# A nanobody interface with dethiobiotin synthetase BioD

The target is the ATP-dependent dethiobiotin synthetase BioD from Hydrogenophaga sp.

Target sequence: MPGSFFVLGEGECAHWAALALMACLREQGLRIAALMPLARDAQWRQGRWHSERVAQLQAASSFAFPATALCPWPQPDPTDPSQAATAQRHPPNPDELADSFAVLATWADLVVVDGAGDPEESLAPGLAIDDMVQALGLPVVVACENSDTSRRQAKAAVMRCRERGIPVIGWVVAGEPLGCTLSAPCLGQIPADELHDPARASRRIDASHLLGLLGVGGGVGVQDPGQARH

Starting nanobody, numbered sequentially like the target: QVQLVESGGGLVRTGGSLRLSCAASGSNIRILSVKWYRQAPGLQREWIATIFFNGRTYYASSVEGRFTGSRENEETVYLYLNNLEPEDTAVYYCEVFILDTLDDYWGQGTQVTVSS

Folding the sequences together gives this model.
């Protein structure tokens, strides 16, 4: 699906960058859905999984998609002992993720894939986030904040994408400017006090640059209701 | 308004077979995906199969090779349960995602009981 992309980065940084990018793209008149391969903040309540991160992606999406369409693998926070025994027995599967993506693509112009989490952590035996990136074959936007950990993980993500022939089309800075580059265009810098407000954060994204890199037309009337893009 | 009906459960002996159906009714119904779950007494609901509108299917390891999902049409999906064992005794539920409403729906469940 043209114009869709995967957001990688440490923990919350990737998640908030994904929300900012979604808000930016919606402001350009695009119909946006999110996909979160695995949520590790889910709680089992009243016979259903609930995740604040998934709820935020629902609210940022252009349609009222149900949580189960946006997140195939809700998981409890591994550090919360009250939820440890409720772990889901539906193992993550890259091919199943691709089919979940295709469902959202029926309605959306773009799907933003939220790759928040520890990129070194196994999602299942023999399965890492990079396998999900490979399965979707989407270009990557890297989210990074000005910390030693985030910079190391961002550089590692760029290197792994390069080794696999996956394009890194840009990066987003959360907080203070980095003292280095990631061999990709900077799409924006979001001040720390704006990061958790997607409407404000979206204004820090260079919308025209982003649309150009995604190969999506800009300006008035960019979305023609005629021929379906899906 | 969408109504979702599961059917096909019943009592069978070990080694027997059943066909469950998950049918959506209403105006302009197009199922995009169906997930099958089961819940045995005192246990959590367990995912067992996913069937997508493109015909692709995925199974939990506990049922793979014994259970087969198939899409009959845009409104109906089947789950064939073969070589049933007492451990398969549960209430079986389907959850459907419908294109036309962009929403998930659950059935009331159908009981499968496998006797020794």
């Amino acid at each position: 699906m043209p114009g869709s992309f995967f957001v990688l980065g440490e923990g919350e940084c990737a998640h908030w960058a994904a929300l900012a990018l979604m808000a930016c793209l919606r402001e350009q008149g695009l119909r946006i859905a999110a996909l979160m391969p695995l949520a590790r903040d889910a709680q089992w309540r009243q016979g259903r999984w609930h995740s604040e991160r998934v709820a935020q992606l629902q609210a940022a999406s252009s349609f009222a998609f149900p949580a189960t369409a946006l997140c195939p693998w809700p998981q409890p926070d591994p550090t919360d002992p009250s939820q440890a025994a409720t772990a889901q027995r539906h193992p993550p599967n890259p091919d199943e993720l691709a089919d979940s993506f295709a469902v959202l693509a029926t309605w959306a112009d773009l799907v933003v894939v939220d790759g928040a989490g520890d990129p070194e952590e196994s999602l299942a035996p023999g399965l890492a986030i990079d396998d999900m990136v490979q399965a979707l074959g989407l270009p990557v936007v890297v989210a990074c904040e000005n910390s030693d950990t985030s910079r190391r993980q961002a550089k590692a993500a760029v290197m792994r994408c390069r080794e696999r022939g996956i394009p890194v089309i840009g990066w987003v800075v959360a907080g203070e400017p980095l003292g280095c580059t990631l061999s990709a265009p900077c799409l924006g810098q979001i001040p720390a006090d704006e990061l958790h407000d997607p409407a404000r954060a979206s204004r820090r994204i260079d919308a025209s640059h982003l649309l150009g890199l995604l190969g999506v037309g800009g300006g008035v009337g960019v979305q023609d209701p005629g021929q379906a893009r899906h | 308004q969408v109504q979702l009906v599961e059917s096909g459960g019943g009592l069978v002996r070990t080694g027997g077979s059943l066909r469950l159906s998950c049918a959506a009714s209403g105006s302009n119904i197009r199922i995009l995906s169906v997930k099958w779950y089961r819940q045995a007494p005192g246990l959590q609901r367990e995912w067992i199969a996913t069937i997508f509108f493109n015909g692709r299917t995925y199974y939990a390891s506990s049922v793979e090779g014994r259970f087969t999902g198939s899409r009959e049409n845009e409104e109906t999906v089947y789950l064939y349960l073969n070589n049933l064992e007492p451990e398969d005794t549960a209430v079986y539920y389907c959850e459907v995602f419908i294109l036309d409403t962009l929403d998930d729906y659950w059935g009331q469940g159908t009981q499968v009981t496998v006797s020794s």

All structures and binding effects described here are predicted by computation, and none is a laboratory measurement.

## CDR2 at the target's acidic helix

The first variant changes binder Tyr58 to Ser. The tyrosine lies against target Asn93, Asp95, Glu96 and Asp99, and hydrogen bonds to Asp99 and the backbone of Asp95. The replacement is predicted to be very harmful. No reliable binding arrangement emerges, probably because serine keeps a hydroxyl but lacks the ring that covers this surface and carries the hydroxyl to its partners.

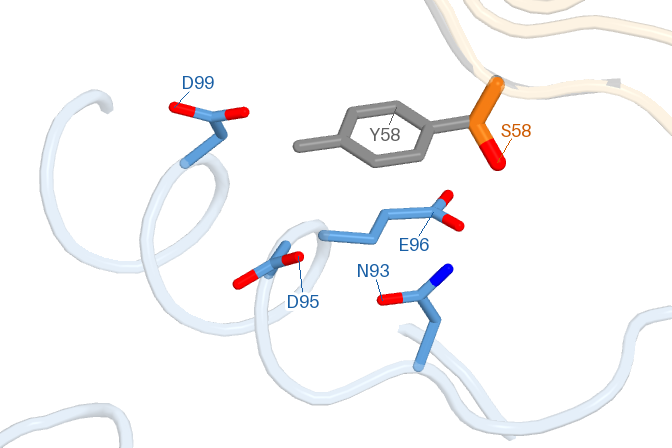
Tyr58 to Ser, overlaid on the parent's pose near target Asn93, Asp95, Glu96 and Asp99, with the old side chain gray, the new one orange and target residues blue. Only one of the repeated predictions is pictured each time, with dashes for its possible hydrogen bonds; the text follows the consensus of the predictions, so the two can differ.

The next variant changes the same binder residue, Tyr58, to His. This too is predicted to be very harmful, and the placement of the nanobody is again uncertain. Histidine is aromatic and polar, but its shorter reach may prevent it from reproducing tyrosine's hydrogen bonds.

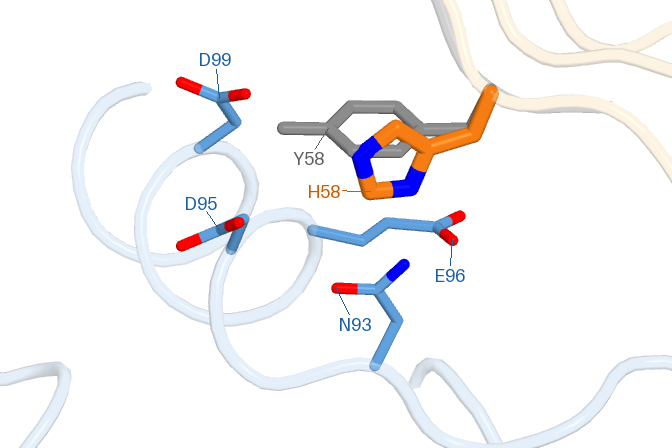
Tyr58 to His, overlaid on the parent's pose near target Asn93, Asp95, Glu96 and Asp99.

## The hydrophobic surface from Phe63 to Trp107

In CDR3, a variant changes binder Leu99 to Val, where the leucine rests against target Trp107. The predicted effect is strongly harmful. With no trustworthy pose to inspect, one can only suggest that, in this version of the loop, the shorter side chain gives up contact the interface needs.

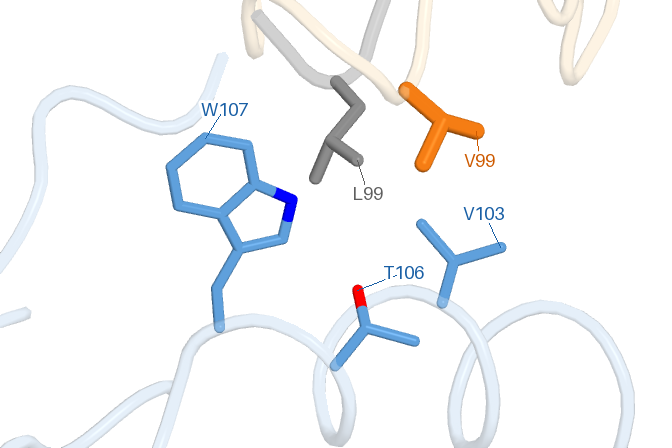
Leu99 to Val, with target Val103, Thr106 and Trp107.

A double variant changes binder Phe52 to Arg and Leu102 to Pro. Phe52 covers target Glu96, Asp99, Ser100 and Val103, while Leu102 meets Phe63, Phe65 and Trp107. The pair is predicted to be very harmful. No dependable complex results. Arginine removes an aromatic face and proline constrains the backbone, so either or both could be responsible.

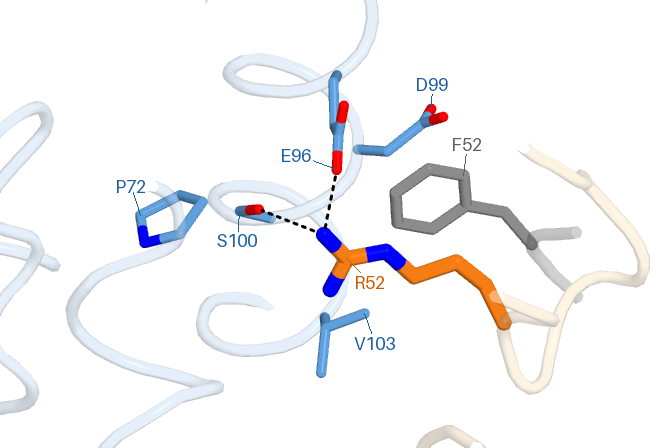
Phe52 to Arg, from the double variant, with target Pro72, Glu96, Asp99, Ser100 and Val103.

Another variant changes binder Leu99, the neighbor of target Trp107, to Phe. This replacement is predicted to be helpful, and the variant becomes the parent sequence, on which further replacements are made. Phenylalanine keeps the same partner, and its flat ring plausibly offers the tryptophan a broader nonpolar surface.

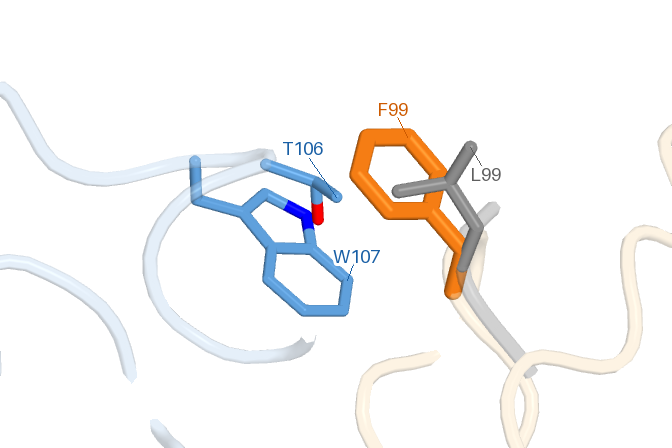
Leu99 to Phe, with target Thr106 and Trp107.

## Beside target Asp99

Binder Asn54 hydrogen bonds to target Asp99, and the next variant changes Asn54 to Ser. The change is predicted to be harmful, so the parent keeps asparagine. Serine only grazes Asp99, suggesting that it is too short to take over the amide's bond to the carboxylate.

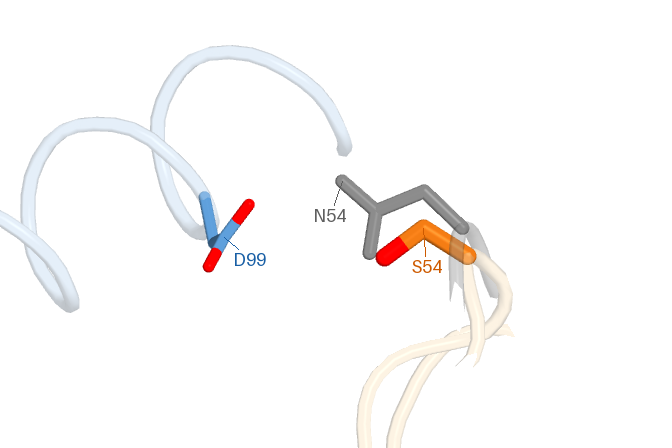
Asn54 to Ser, with target Asp99.

## CDR3 along the target's 63–66 loop

Binder Asp100 has no consistent partner on the target. Changing Asp100 to Gly is predicted to be helpful, and glycine enters the parent sequence. Gly100 forms a backbone-to-backbone hydrogen bond with target Ala64.

Contacts shift elsewhere too. Binder Arg30 reaches target Trp107, and binder Lys35 meets His90 and bonds to the backbone of Pro72. Meanwhile binder Phe97 leaves target Ala69 and Val103, and binder Leu102 leaves Phe63. Glycine's conformational freedom probably lets CDR3 settle differently, and removing a negative charge near an acidic surface may also contribute.

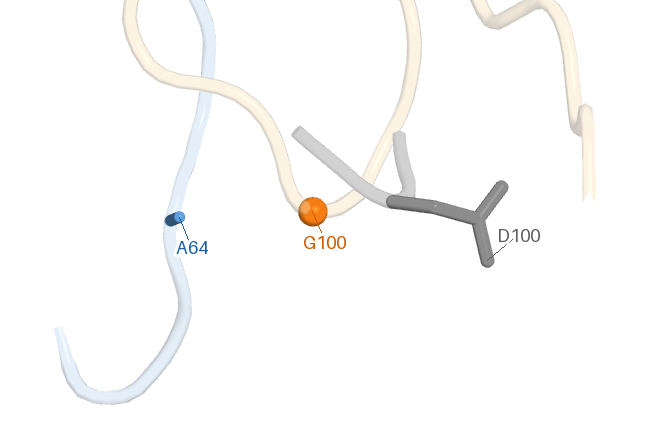
Asp100 to Gly beside target Ala64, with the previous binder overlaid on the new pose.

The following variant changes binder Thr101 to Ser, at a position that only brushes target Ala64, Phe65 and Pro66. It is predicted to be harmless but brings no gain, and threonine stays. Serine makes the same light contacts, so the threonine methyl group seems to contribute little.

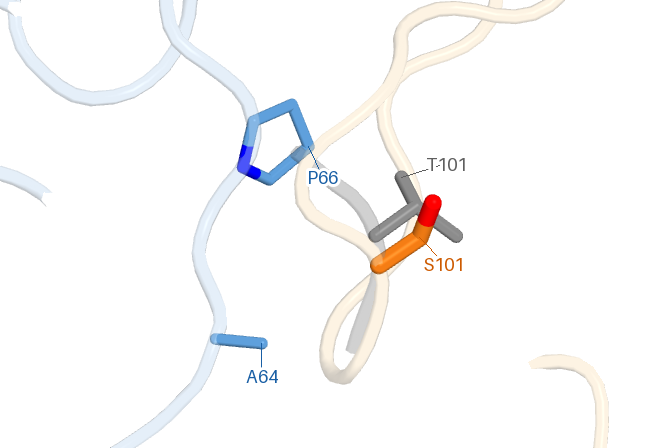
Thr101 to Ser, with target Ala64 and Pro66.

Two replacements then come together, binder Phe97 to Leu and Leu102 to Thr. In the current parent, Phe97 lies against target Pro66 and Thr68. Leu102 touches Gln58 and Ala64 and makes a backbone hydrogen bond to Gln58. The combination is predicted to be helpful, and both are carried forward.

Leu97 keeps the phenylalanine's partners and adds Ala69. Thr102 retains the hydrogen bond and the Ala64 contact but packs less against Gln58. Elsewhere, binder Glu95 gains a hydrogen bond to target Thr68 and binder Asn54 meets Val103, while Lys35 withdraws from His90. Smaller side chains may let the loop sit more snugly, although neither replacement can be credited alone.

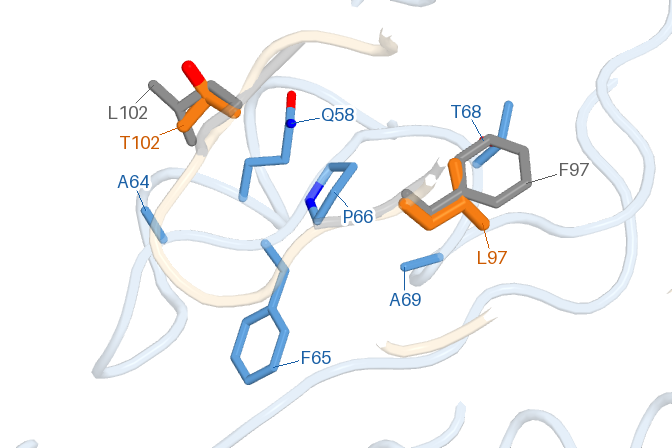
Phe97 to Leu and Leu102 to Thr, with target Gln58, Ala64, Phe65, Pro66, Thr68 and Ala69.

## Around target His90 and Glu96

The next variant changes binder Lys35 to Asn and Phe52 to Asn. Lys35 now only skims target Thr68, Pro72 and His90, whereas Phe52 still spans Glu96, Asp99, Ser100 and Val103. Together the replacements are predicted to be very harmful, and neither is kept.

Asn35 lightly touches Thr68 and Arg89, and Asn52 retains only Val103. Binder Leu32 gains target Trp107, but binder Tyr37 loses Gln88 and Thr50 loses its hydrogen bond to Glu96. Removal of the ring is a plausible cause, consistent with the earlier Arg52 variant, but position 52 is never changed alone.

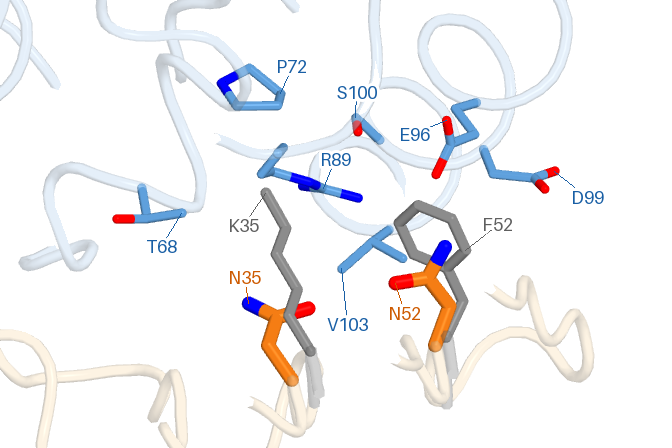
Lys35 to Asn and Phe52 to Asn, with target Thr68, Pro72, Arg89, Glu96, Asp99, Ser100 and Val103.

Another variant changes binder Thr50, which hydrogen bonds to target Glu96, to Tyr. The prediction is that this is harmful, and the parent is unchanged. Tyrosine leans against His90 and Glu96 without making that bond. Binder Leu32 picks up target Trp107, but framework residues Tyr37 and Arg45 lose target Gln88 and Trp44, respectively. The bulky ring may push the nanobody slightly out of position.

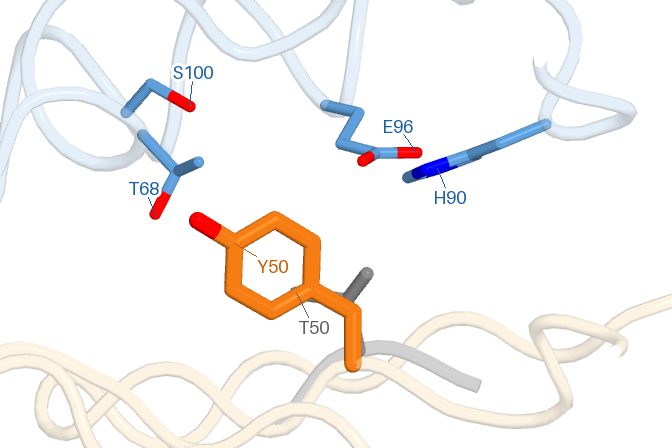
Thr50 to Tyr, with target Thr68, His90, Glu96 and Ser100.

## The aromatic cluster at Trp107

Binder Phe99 now touches target Phe63, Phe65 and Trp107. Changing Phe99 to Val is predicted to be harmless, and with no clear gain the parent keeps phenylalanine. Valine holds Phe65 and Trp107 but not Phe63. Binder Thr102 packs closer to target Gln58, while Thr101 loses a backbone hydrogen bond with Phe65.

Valine at this position is very harmful in the prediction for the starting sequence, so its effect depends on context. The remodelled CDR3, with additional anchors, may rely less on a large side chain here.

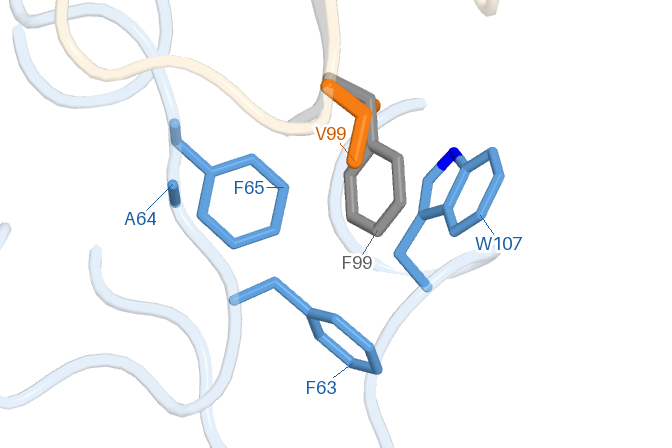
Phe99 to Val, with target Phe63, Ala64, Phe65 and Trp107.

## Target Asp95 to Asp99

A further variant changes binder Tyr58 to Met. The tyrosine still covers target Asp95, Glu96 and Asp99 and makes its original hydrogen bonds. Methionine is predicted to be very harmful and is not retained. It touches Asp95 and Glu96 but forms neither bond. Binder Asn54 also loses its bond to Asp99 and Tyr37 loses target Gln88, although Leu32 gains Trp107. Taken with serine and histidine, this suggests that the site needs both the ring and the hydroxyl at its tip.

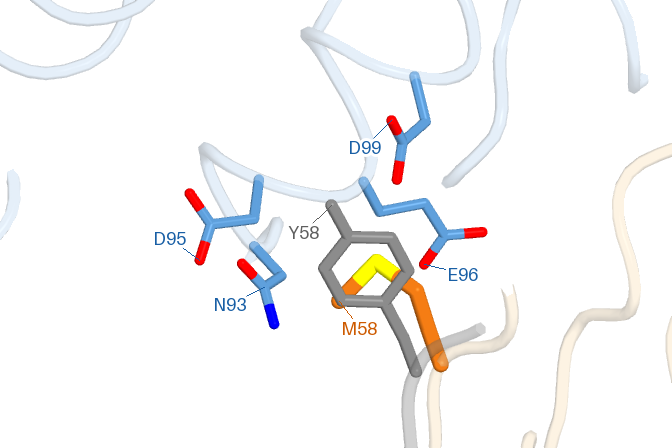
Tyr58 to Met, with target Asn93, Asp95, Glu96 and Asp99.

## The margins of CDR2 and CDR3

The next variant changes binder Phe53 to Tyr and Thr102 to Ile. Phe53 has no persistent target contact in this parent, while Thr102 touches Ala64 and bonds through its backbone to Gln58. The pair is predicted to be harmless, without improving on the parent, and is not adopted. Tyr53 likewise finds no regular partner. Ile102 keeps threonine's interactions and adds packing against Gln58. The tolerance may reflect a hydrogen bond that does not depend on the side chain.

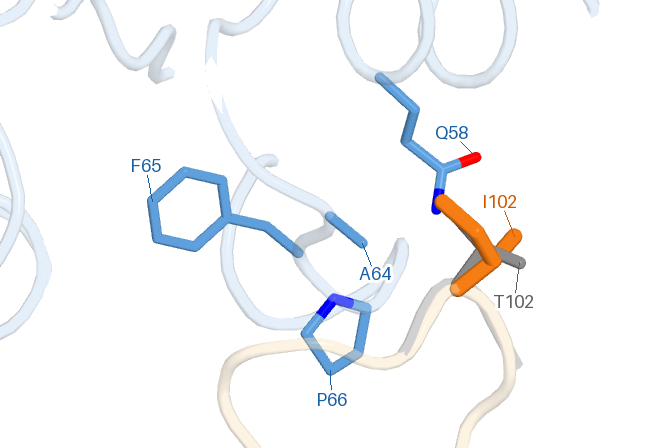
Thr102 to Ile, from the double variant, with target Gln58, Ala64, Phe65 and Pro66.

## The interface as a whole

The best design carries Phe97 to Leu, Leu99 to Phe, Asp100 to Gly and Leu102 to Thr, all in CDR3. It is predicted to be a large improvement on the starting nanobody, and its interface is modelled with confidence.

Final sequence: QVQLVESGGGLVRTGGSLRLSCAASGSNIRILSVKWYRQAPGLQREWIATIFFNGRTYYASSVEGRFTGSRENEETVYLYLNNLEPEDTAVYYCEVLIFGTTDDYWGQGTQVTVSS

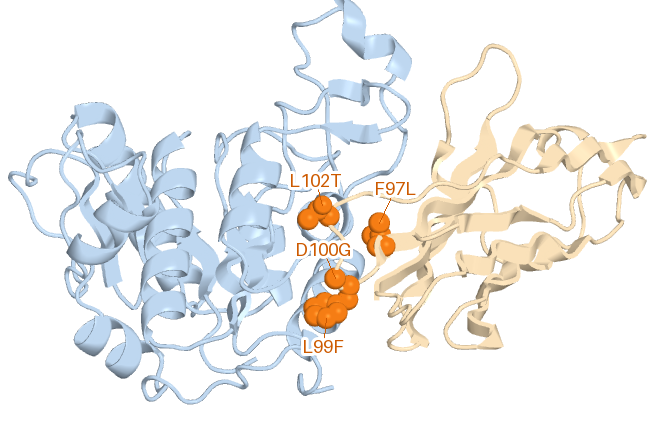
The final complex, with the target pale blue, the binder pale orange and side chains that differ from the start as orange spheres.

Against the target's acidic helix, the predictions favor keeping CDR2's contacts intact. Binder Tyr58 supplies a ring and hydrogen bonds, Thr50 is a small polar partner for target Glu96, and Asn54 bonds to target Asp99. Binder Arg56, never varied, forms a salt bridge with that same aspartate. Phe52 appears worth keeping, on the evidence of double variants.

In CDR3, the predictions favor a hydrophobic residue at binder position 99 against target Phe63, Phe65 and Trp107, with phenylalanine the safest choice. They also favor glycine at 100, whose backbone pairs with target Ala64, and the combination of Leu97 and Thr102. Positions 53, 101 and 102 appear to accept conservative replacements. The changes to avoid are replacing Tyr58, shortening Asn54, crowding position 50 and, less certainly, removing the ring at 52 or putting proline at 102.